Biochemist: The target is a pyridoxamine 5'-phosphate oxidase putative domain-containing protein: MDETPTARLGAGKYLLITSYRRNGTGVDTPVWVVADGDALGVWTVADSWKVKRIRNRSDVRIAPCDVRGNPLGEAVEATAEICDAATTARYRRLIARKYGLVGRLTLLGSRLRRGTEGTVGIRLTPKAARSA

The starting nanobody, numbered sequentially along its chain, is: EVQLVESGGGLVQPGGSLRLSCAASGFTFREHVMYWVRQAPGKGLEWVSEISSSGGNTKYPDSVKGRFTISRDNAKNTLYLQMNSLRPEDTAVYYCAKLGGSDDGPGRLYRGQGTLVTVSS

Backbone model:
Amino acid sequence: MDETPTARLGAGKYLLITSYRRNGTGVDTPVWVVADGDALGVWTVADSWKVKRIRNRSDVRIAPCDVRGNPLGEAVEATAEICDAATTARYRRLIARKYGLVGRLTLLGSRLRRGTEGTVGIRLTPKAARSA
Amino acid sequence: EVQLVESGGGLVQPGGSLRLSCAASGFTFREHVMYWVRQAPGKGLEWVSEISSSGGNTKYPDSVKGRFTISRDNAKNTLYLQMNSLRPEDTAVYYCAKLGGSDDGPGRLYRGQGTLVTVSS
């Protein structure tokens, strides 16, 4: 039974995103992850540094990780896209379903602190891997 | 480390009232959004109420809105739930809760041992 990288990474509990500063330095951030067809979805704080880095440079690396961000498998190159409000709302619903009560309470607390506009979705599309 | 201790549960008839308390320690209480959650026999955990760190904003599901009131006293590190017009379906173990970690992803739920509320004729 074959699984795509997105199916395997989306089935896991946490995803490690490496986004890049202007000088090329990678910064690792553990996040929750949901499946989004042949891509992956992430929900995060809109004015966070990871979002600023992704707006500046959309290529990222993604890997499965534990809650502390320790990698659990091979990294995959991906393209990150900041989502519109409709997609972001869909990711919130998927987070609530996947992460149960903790997910639902986190969404409620975030809305209370930041409002609906204070968070945003990121769609991650793995790049095709080819030999050089 | 984080400690949350619920009290005030008991047996009450339908239509009655109870006030639950939660003593908090091991964290800076006034900086955290706080929650009440409950677990009815044989069911999963259900969200009951949410209160902002200052106490100025509260939220409730429709099942309890108008009957339950969450409040806090940041000087005493105490969270409260006033429950009025109680119904048999409110029977549950009630937990005071907070989230740890970031407000946009990985974290855990902290809760106490709970206090049992039984609403029965």

All structures and outcomes here are predictions, with no binding measurements behind them.

What does the first step, Asp104Phe in the binder's CDR3, do?

Structural biologist: It ranks worse than the starting design. Asp104 lies against the target's Trp43, Thr44 and Val45, hydrogen-bonds to Thr44 and the Val45 backbone, and forms a salt bridge with Lys50. The variant cannot be placed reliably, plausibly because a phenyl ring supplies none of those polar interactions.

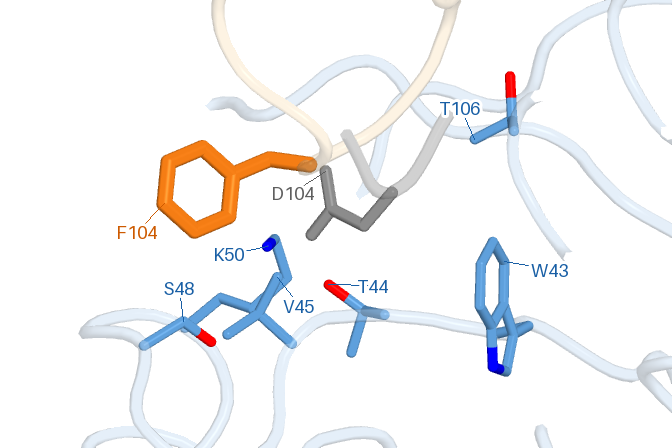
Asp104Phe, with the old side chain in gray, the new one in orange and target residues, including Thr44, Val45 and Lys50, in blue. These views use one predicted model apiece and draw its polar contacts as dashes; the text goes by what most predictions agree on, which may be fewer bonds.

Biochemist: What about Ser52His in CDR2?

Structural biologist: That mutation is expected to reduce affinity. The small serine rests against Leu112 on a target helix. A histidine ring may crowd that spot, though the modelled complex is too uncertain to show it.

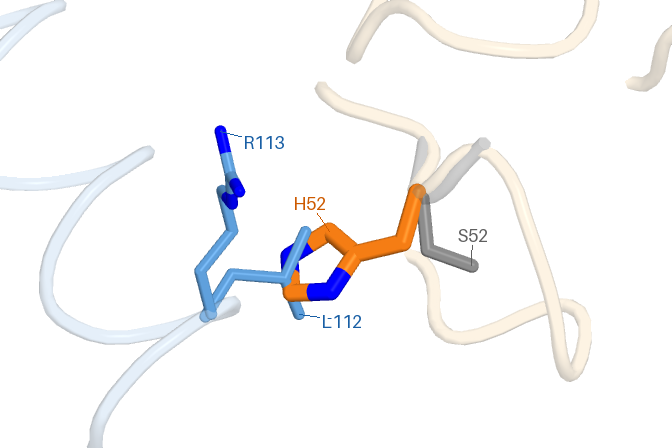
Ser52His, laid onto the earlier design's pose, beside target Leu112 and Arg113.

Biochemist: And Leu99Arg with Ser102Gly, both in CDR3?

Structural biologist: The pair ranks far worse, with no dependable binding geometry. Leu99 sits against the target's Leu105 and Thr106, while Ser102 has no stable contact. Putting a charge in that largely nonpolar spot could be costly, and glycine could loosen the loop, but their effects cannot be separated.

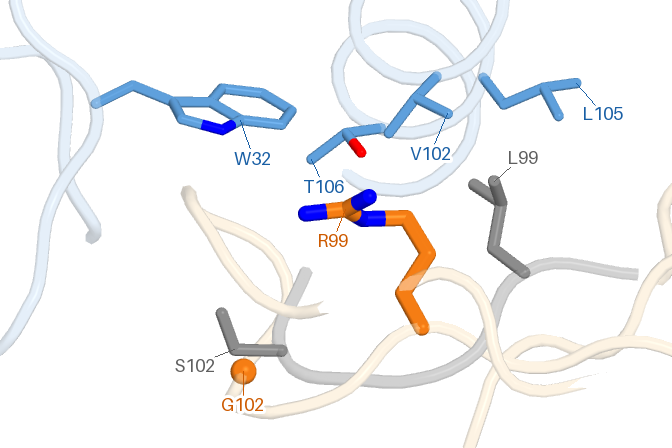
Leu99Arg and Ser102Gly with target Trp32, Val102, Leu105 and Thr106.

Biochemist: How does Gly107Trp, further along CDR3, fare?

Structural biologist: It ranks worse. Gly107 only grazes the target's Val102, and the tryptophan variant has no trustworthy placement. The large, rigid ring may be hard to accommodate here.

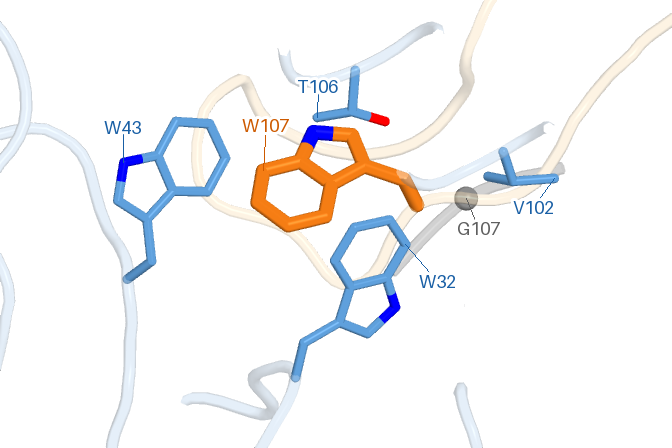
Gly107Trp with target Trp32, Trp43, Val102 and Thr106.

Biochemist: What happens with Pro106Leu and Leu109Val in the same loop?

Structural biologist: They are expected to reduce affinity sharply. Pro106 nestles among the target's Tyr14, Pro30, Val31 and Trp32, whereas binder Leu109 just brushes target Leu101, Val102 and Leu105. Proline both stiffens a loop and fits well against aromatic rings, so its loss is a reasonable suspect, but two residues change and the new contacts are uncertain.

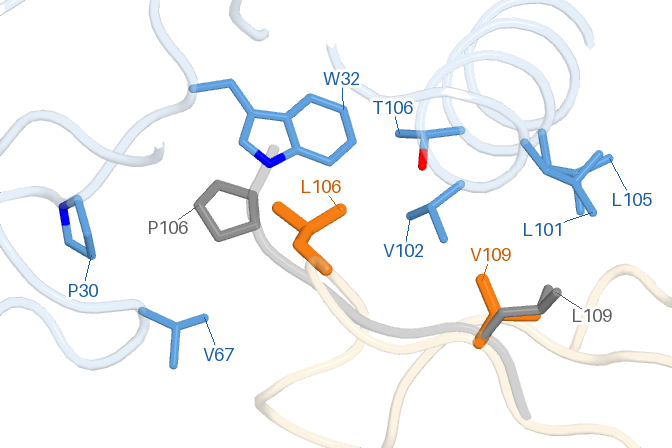
Pro106Leu and Leu109Val, laid onto the earlier design's pose, with target Pro30, Trp32, Leu101 and Leu105.

Biochemist: And Leu99Gln together with Gly107Phe?

Structural biologist: This step ranks far worse and yields no reliable complex. A polar amide replaces the leucine that meets target Leu105 and Thr106, and an aromatic ring replaces glycine. Lost hydrophobic packing, added bulk or both could be responsible.

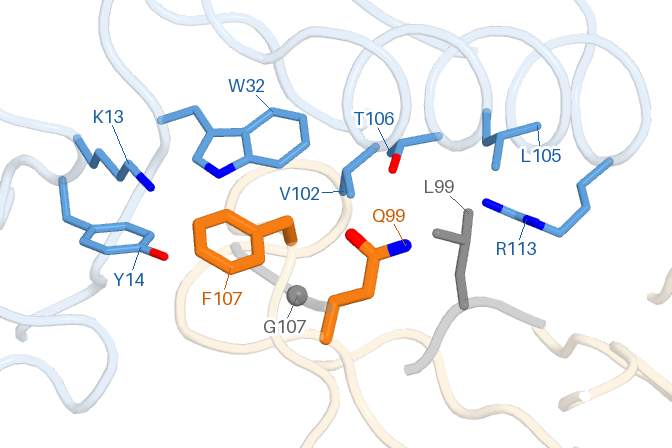
Leu99Gln and Gly107Phe with target Trp32, Val102, Leu105 and Thr106.

Biochemist: What comes of Tyr35Phe in CDR1 with Ser102Thr?

Structural biologist: They rank worse. Tyr35 leans on the target's Leu105 and hydrogen-bonds to its backbone, while binder Ser102 has no steady partner. Phenylalanine lacks the hydroxyl for that bond, which may explain the result, although the mutation is not isolated and the variant's placement is unclear.

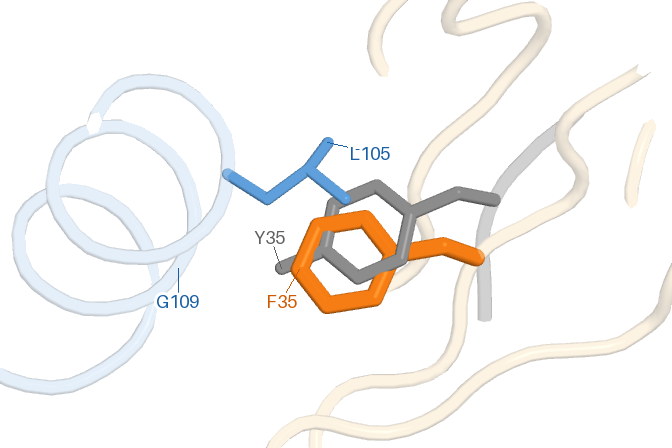
Tyr35Phe beside target Leu105 and Gly109.

Biochemist: How about Ser52Met with Pro106Leu?

Structural biologist: The combination is expected to reduce affinity greatly, and its contacts cannot be assigned with confidence. It enlarges the residue beside target Leu112 and removes the proline from the patch around target Tyr14 and Trp32. Both positions have featured in poorer variants, so either may contribute. The parent sequence is still the starting design.

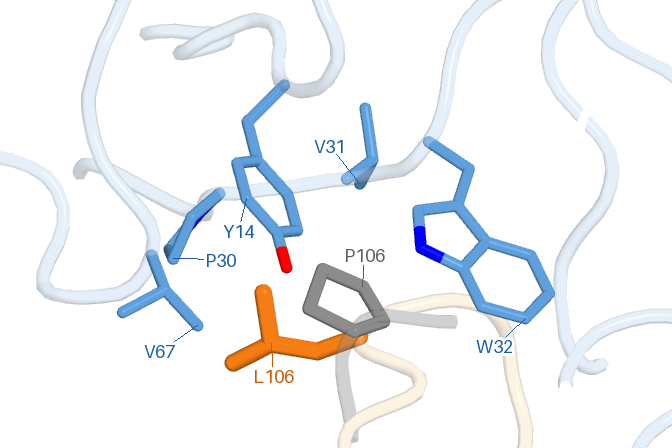
Pro106Leu with target Tyr14, Pro30, Val31 and Trp32.

Biochemist: What do Val33Ile in CDR1 and Asp103Gly in CDR3 do?

Structural biologist: They rank far better, and both enter the parent sequence. Val33 touches only target Leu112, while isoleucine, one carbon larger, also reaches Gly109. Asp103 gives up salt bridges to the target's Arg113 and Arg114, leaving glycine with only glancing contacts. Fuller packing on the helix or a freer loop may outweigh that loss, but neither mutation can take the credit alone.

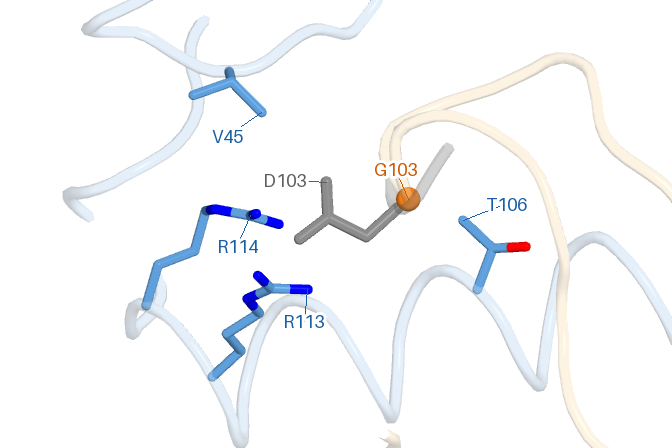
Asp103Gly with target Val45, Thr106, Arg113 and Arg114.

Biochemist: And Gly107Gln on that background?

Structural biologist: It is expected to enhance affinity and is carried forward. Where glycine skims the target's Val67 and Val102, glutamine settles against Trp32 and Thr106. Binder Asp104 loses its packing with target Trp43 and Thr44 and its bond to the Val45 backbone, but the trade appears worthwhile. A slender, flexible side chain may fit where aromatic rings do not.

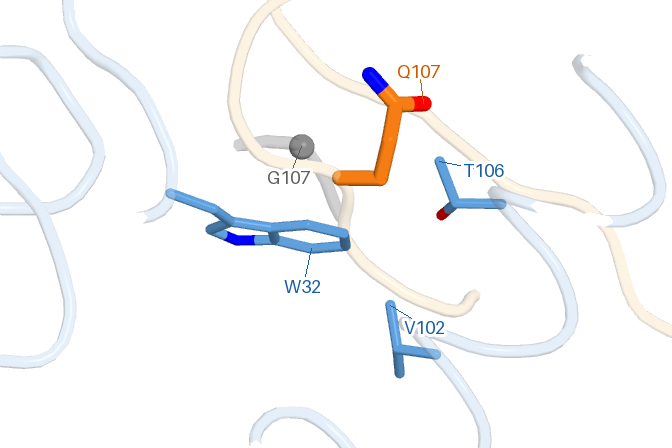
Gly107Gln with target Trp32, Val102 and Thr106.

Biochemist: What about Arg30Ser in CDR1 and Asn57Asp in CDR2?

Structural biologist: The ranking is about the same, so neither is kept. Position 30 has no lasting target contact either way, and aspartate meets target Leu112 as the similarly shaped asparagine does. A contact between binder Val37 and target Leu101 disappears without evident cost.

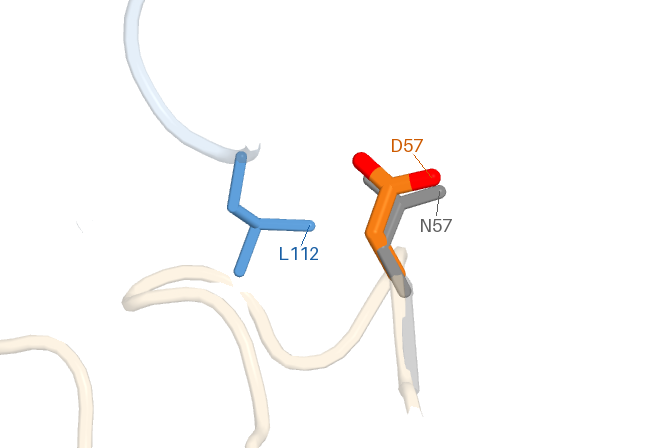
Asn57Asp beside target Leu112.

Biochemist: How do Gln107Tyr and Leu109Met fare?

Structural biologist: They rank far worse, with no convincing placement. The binder loses the glutamine that lies against target Trp32 and Thr106, along with a leucine that makes only light contact. This fits the idea that position 107 disfavors aromatic rings, though methionine may share the blame.

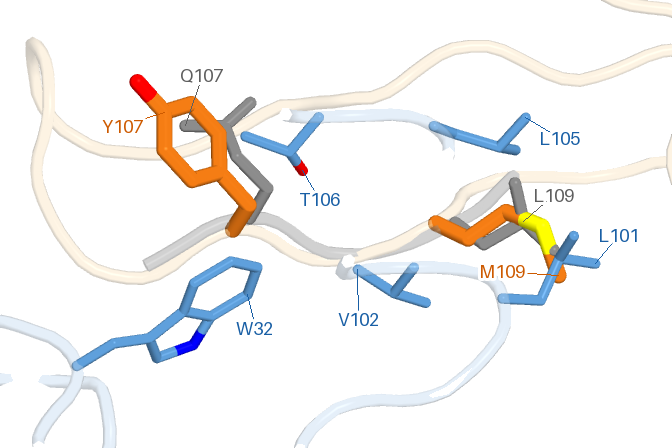
Gln107Tyr and Leu109Met with target Trp32, Leu101, Leu105 and Thr106.

Biochemist: And Ser102Pro by itself?

Structural biologist: Predicted affinity is essentially unchanged, and serine stays. Proline adds a faint touch on target Pro30 where serine has no steady contact, and binder Asp104 gains a hydrogen bond to target Ser48. Those additions bring no clear benefit.

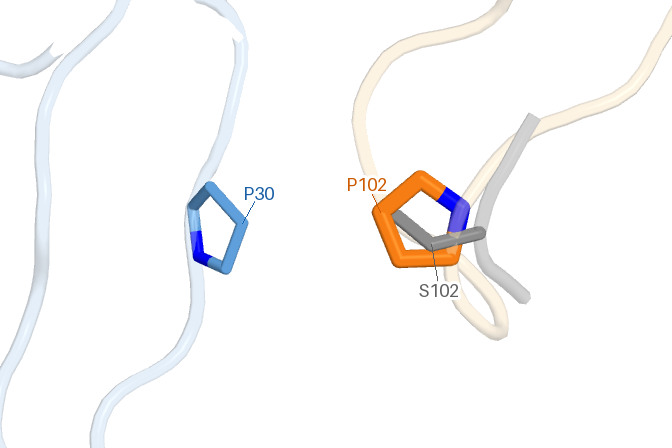
Ser102Pro near target Pro30.

Biochemist: What follows from Tyr35Ile with Asp104Glu?

Structural biologist: This step is expected to reduce affinity substantially. Ile35 still meets target Leu105 but loses the backbone hydrogen bond. The longer Glu104 trades bonds to target Thr44 and Lys50 for bonds to Ser110 and Arg114. Binder Val37 also loses target Leu101, and binder Ser52 and Asn57 lose target Leu112. The interface seems to shift, so preserving charge need not preserve partners.

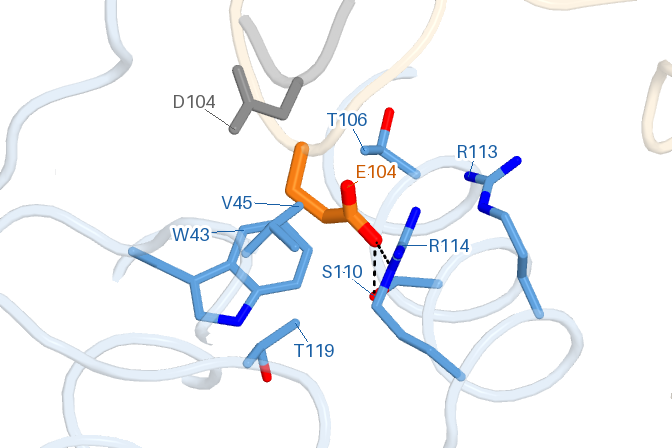
Asp104Glu with target Trp43, Val45, Ser110 and Arg114.

Biochemist: What about Glu50Gln in CDR2 with Ser102Trp?

Structural biologist: They rank about level with the parent sequence and are not retained. Gln50 keeps the packing on target Leu108 and Leu112, while its hydrogen bond moves from the Gly109 backbone to that of Leu108. Trp102, like serine, finds no stable partner. Binder Tyr35 gains a bond to the target's Gly109 backbone, and binder Lys59 reaches target Leu108 but approaches the positive Arg111, so gains and costs may cancel.

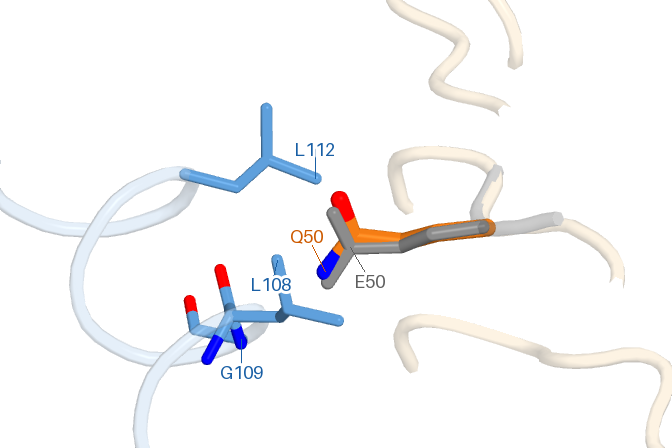
Glu50Gln with target Leu108, Gly109 and Leu112.

Biochemist: And Ile33Gly with Gly101Asn in CDR3?

Structural biologist: That pair ranks far worse. Glycine removes the packing of position 33 on target Gly109 and Leu112, while position 101 has no steady contact in either form. Binder Gln107 also loses target Trp32 and Thr106, although binder Asp104 and Pro106 gain contacts. The result suggests that Ile33 matters, but asparagine could also be reshaping the loop.

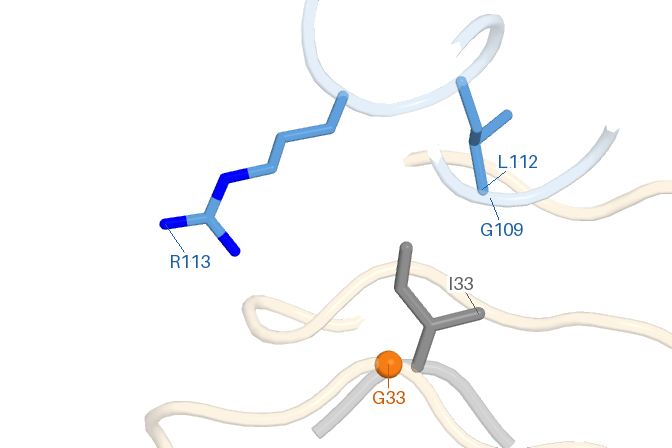
Ile33Gly with target Gly109, Leu112 and Arg113.

Biochemist: What does Arg108Ile in CDR3 do?

Structural biologist: It leaves expected affinity about where it is, and arginine stays. Arginine only skirts the target's Val67 and Val102, whereas isoleucine rests on Val67. That extra hydrophobic contact apparently counts for little.

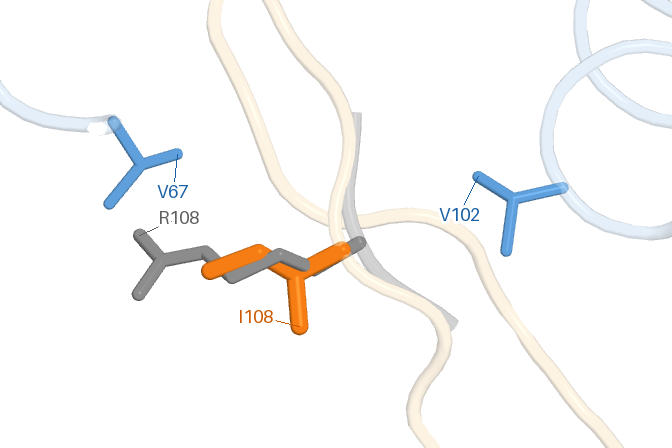
Arg108Ile beside target Val67 and Val102.

Biochemist: How about His32Glu in CDR1 with Gly103Asp?

Structural biologist: Together they are expected to enhance affinity, and both are kept. Neither histidine nor glutamate at 32 holds a target contact, while the restored Asp103 regains its salt bridges to target Arg113 and Arg114. Binder Asp104 gains a backbone hydrogen bond to target Thr44 and packing on Ser48, though binder Lys59 nears target Arg111. The salt bridges are a plausible cause, but an indirect effect of Glu32 cannot be excluded.

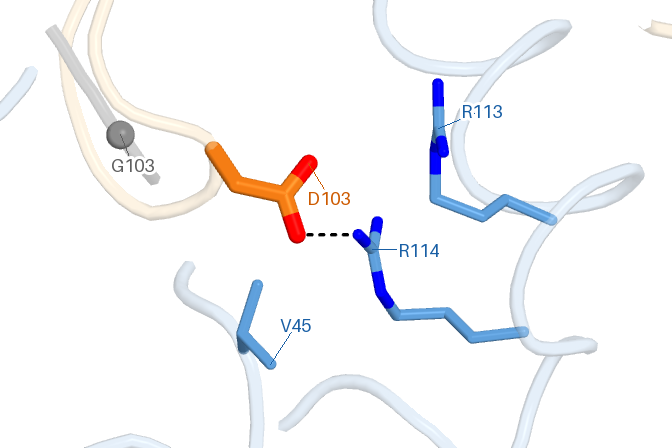
Gly103Asp with target Val45, Arg113 and Arg114.

Biochemist: Which design is best overall?

Structural biologist: The one from that step, which ranks far better than the start and has a confidently predicted interface. Its net mutations are His32Glu, Val33Ile and Gly107Gln, giving: EVQLVESGGGLVQPGGSLRLSCAASGFTFREEIMYWVRQAPGKGLEWVSEISSSGGNTKYPDSVKGRFTISRDNAKNTLYLQMNSLRPEDTAVYYCAKLGGSDDGPQRLYRGQGTLVTVSS

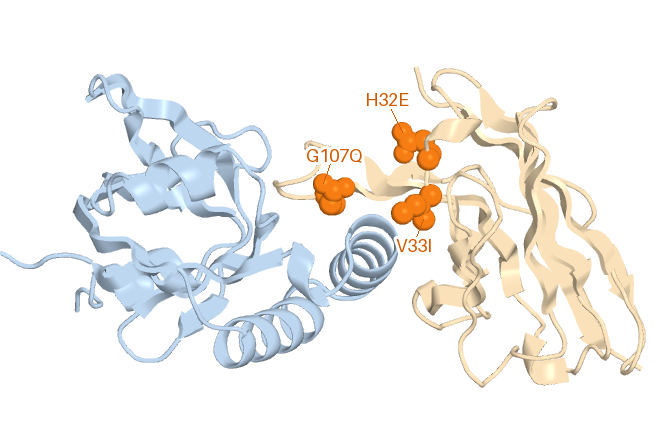
The final complex, with the target in pale blue, the binder in pale orange and side chains that differ from the start as orange spheres.

Biochemist: So what does this target want from a binder?

Structural biologist: The predictions favor hydrophobic cover for the target's helical Leu101, Leu105, Leu108 and Leu112. The binder supplies it through Ile33, Tyr35, Leu99 and framework Leu45 and Trp47, with a small serine at 52. Tyr35 and either glutamate or glutamine at 50 add hydrogen bonds to the target backbone.

In CDR3, they favor Asp104 paired with target Lys50, Pro106 against the target's Tyr14 and Trp32, and a flexible glutamine at 107. Asp103 complements target Arg113 and Arg114, although a design with glycine there also ranks well. Binder positions 30, 57, 102 and 108 tolerate some variation.

They disfavor phenylalanine at 104, histidine at 52 and aromatic rings at 107. On the weaker evidence of paired mutations, they also argue against lengthening Asp104, making Leu99 polar, replacing Pro106, or removing the Ile33 side chain or the Tyr35 hydroxyl.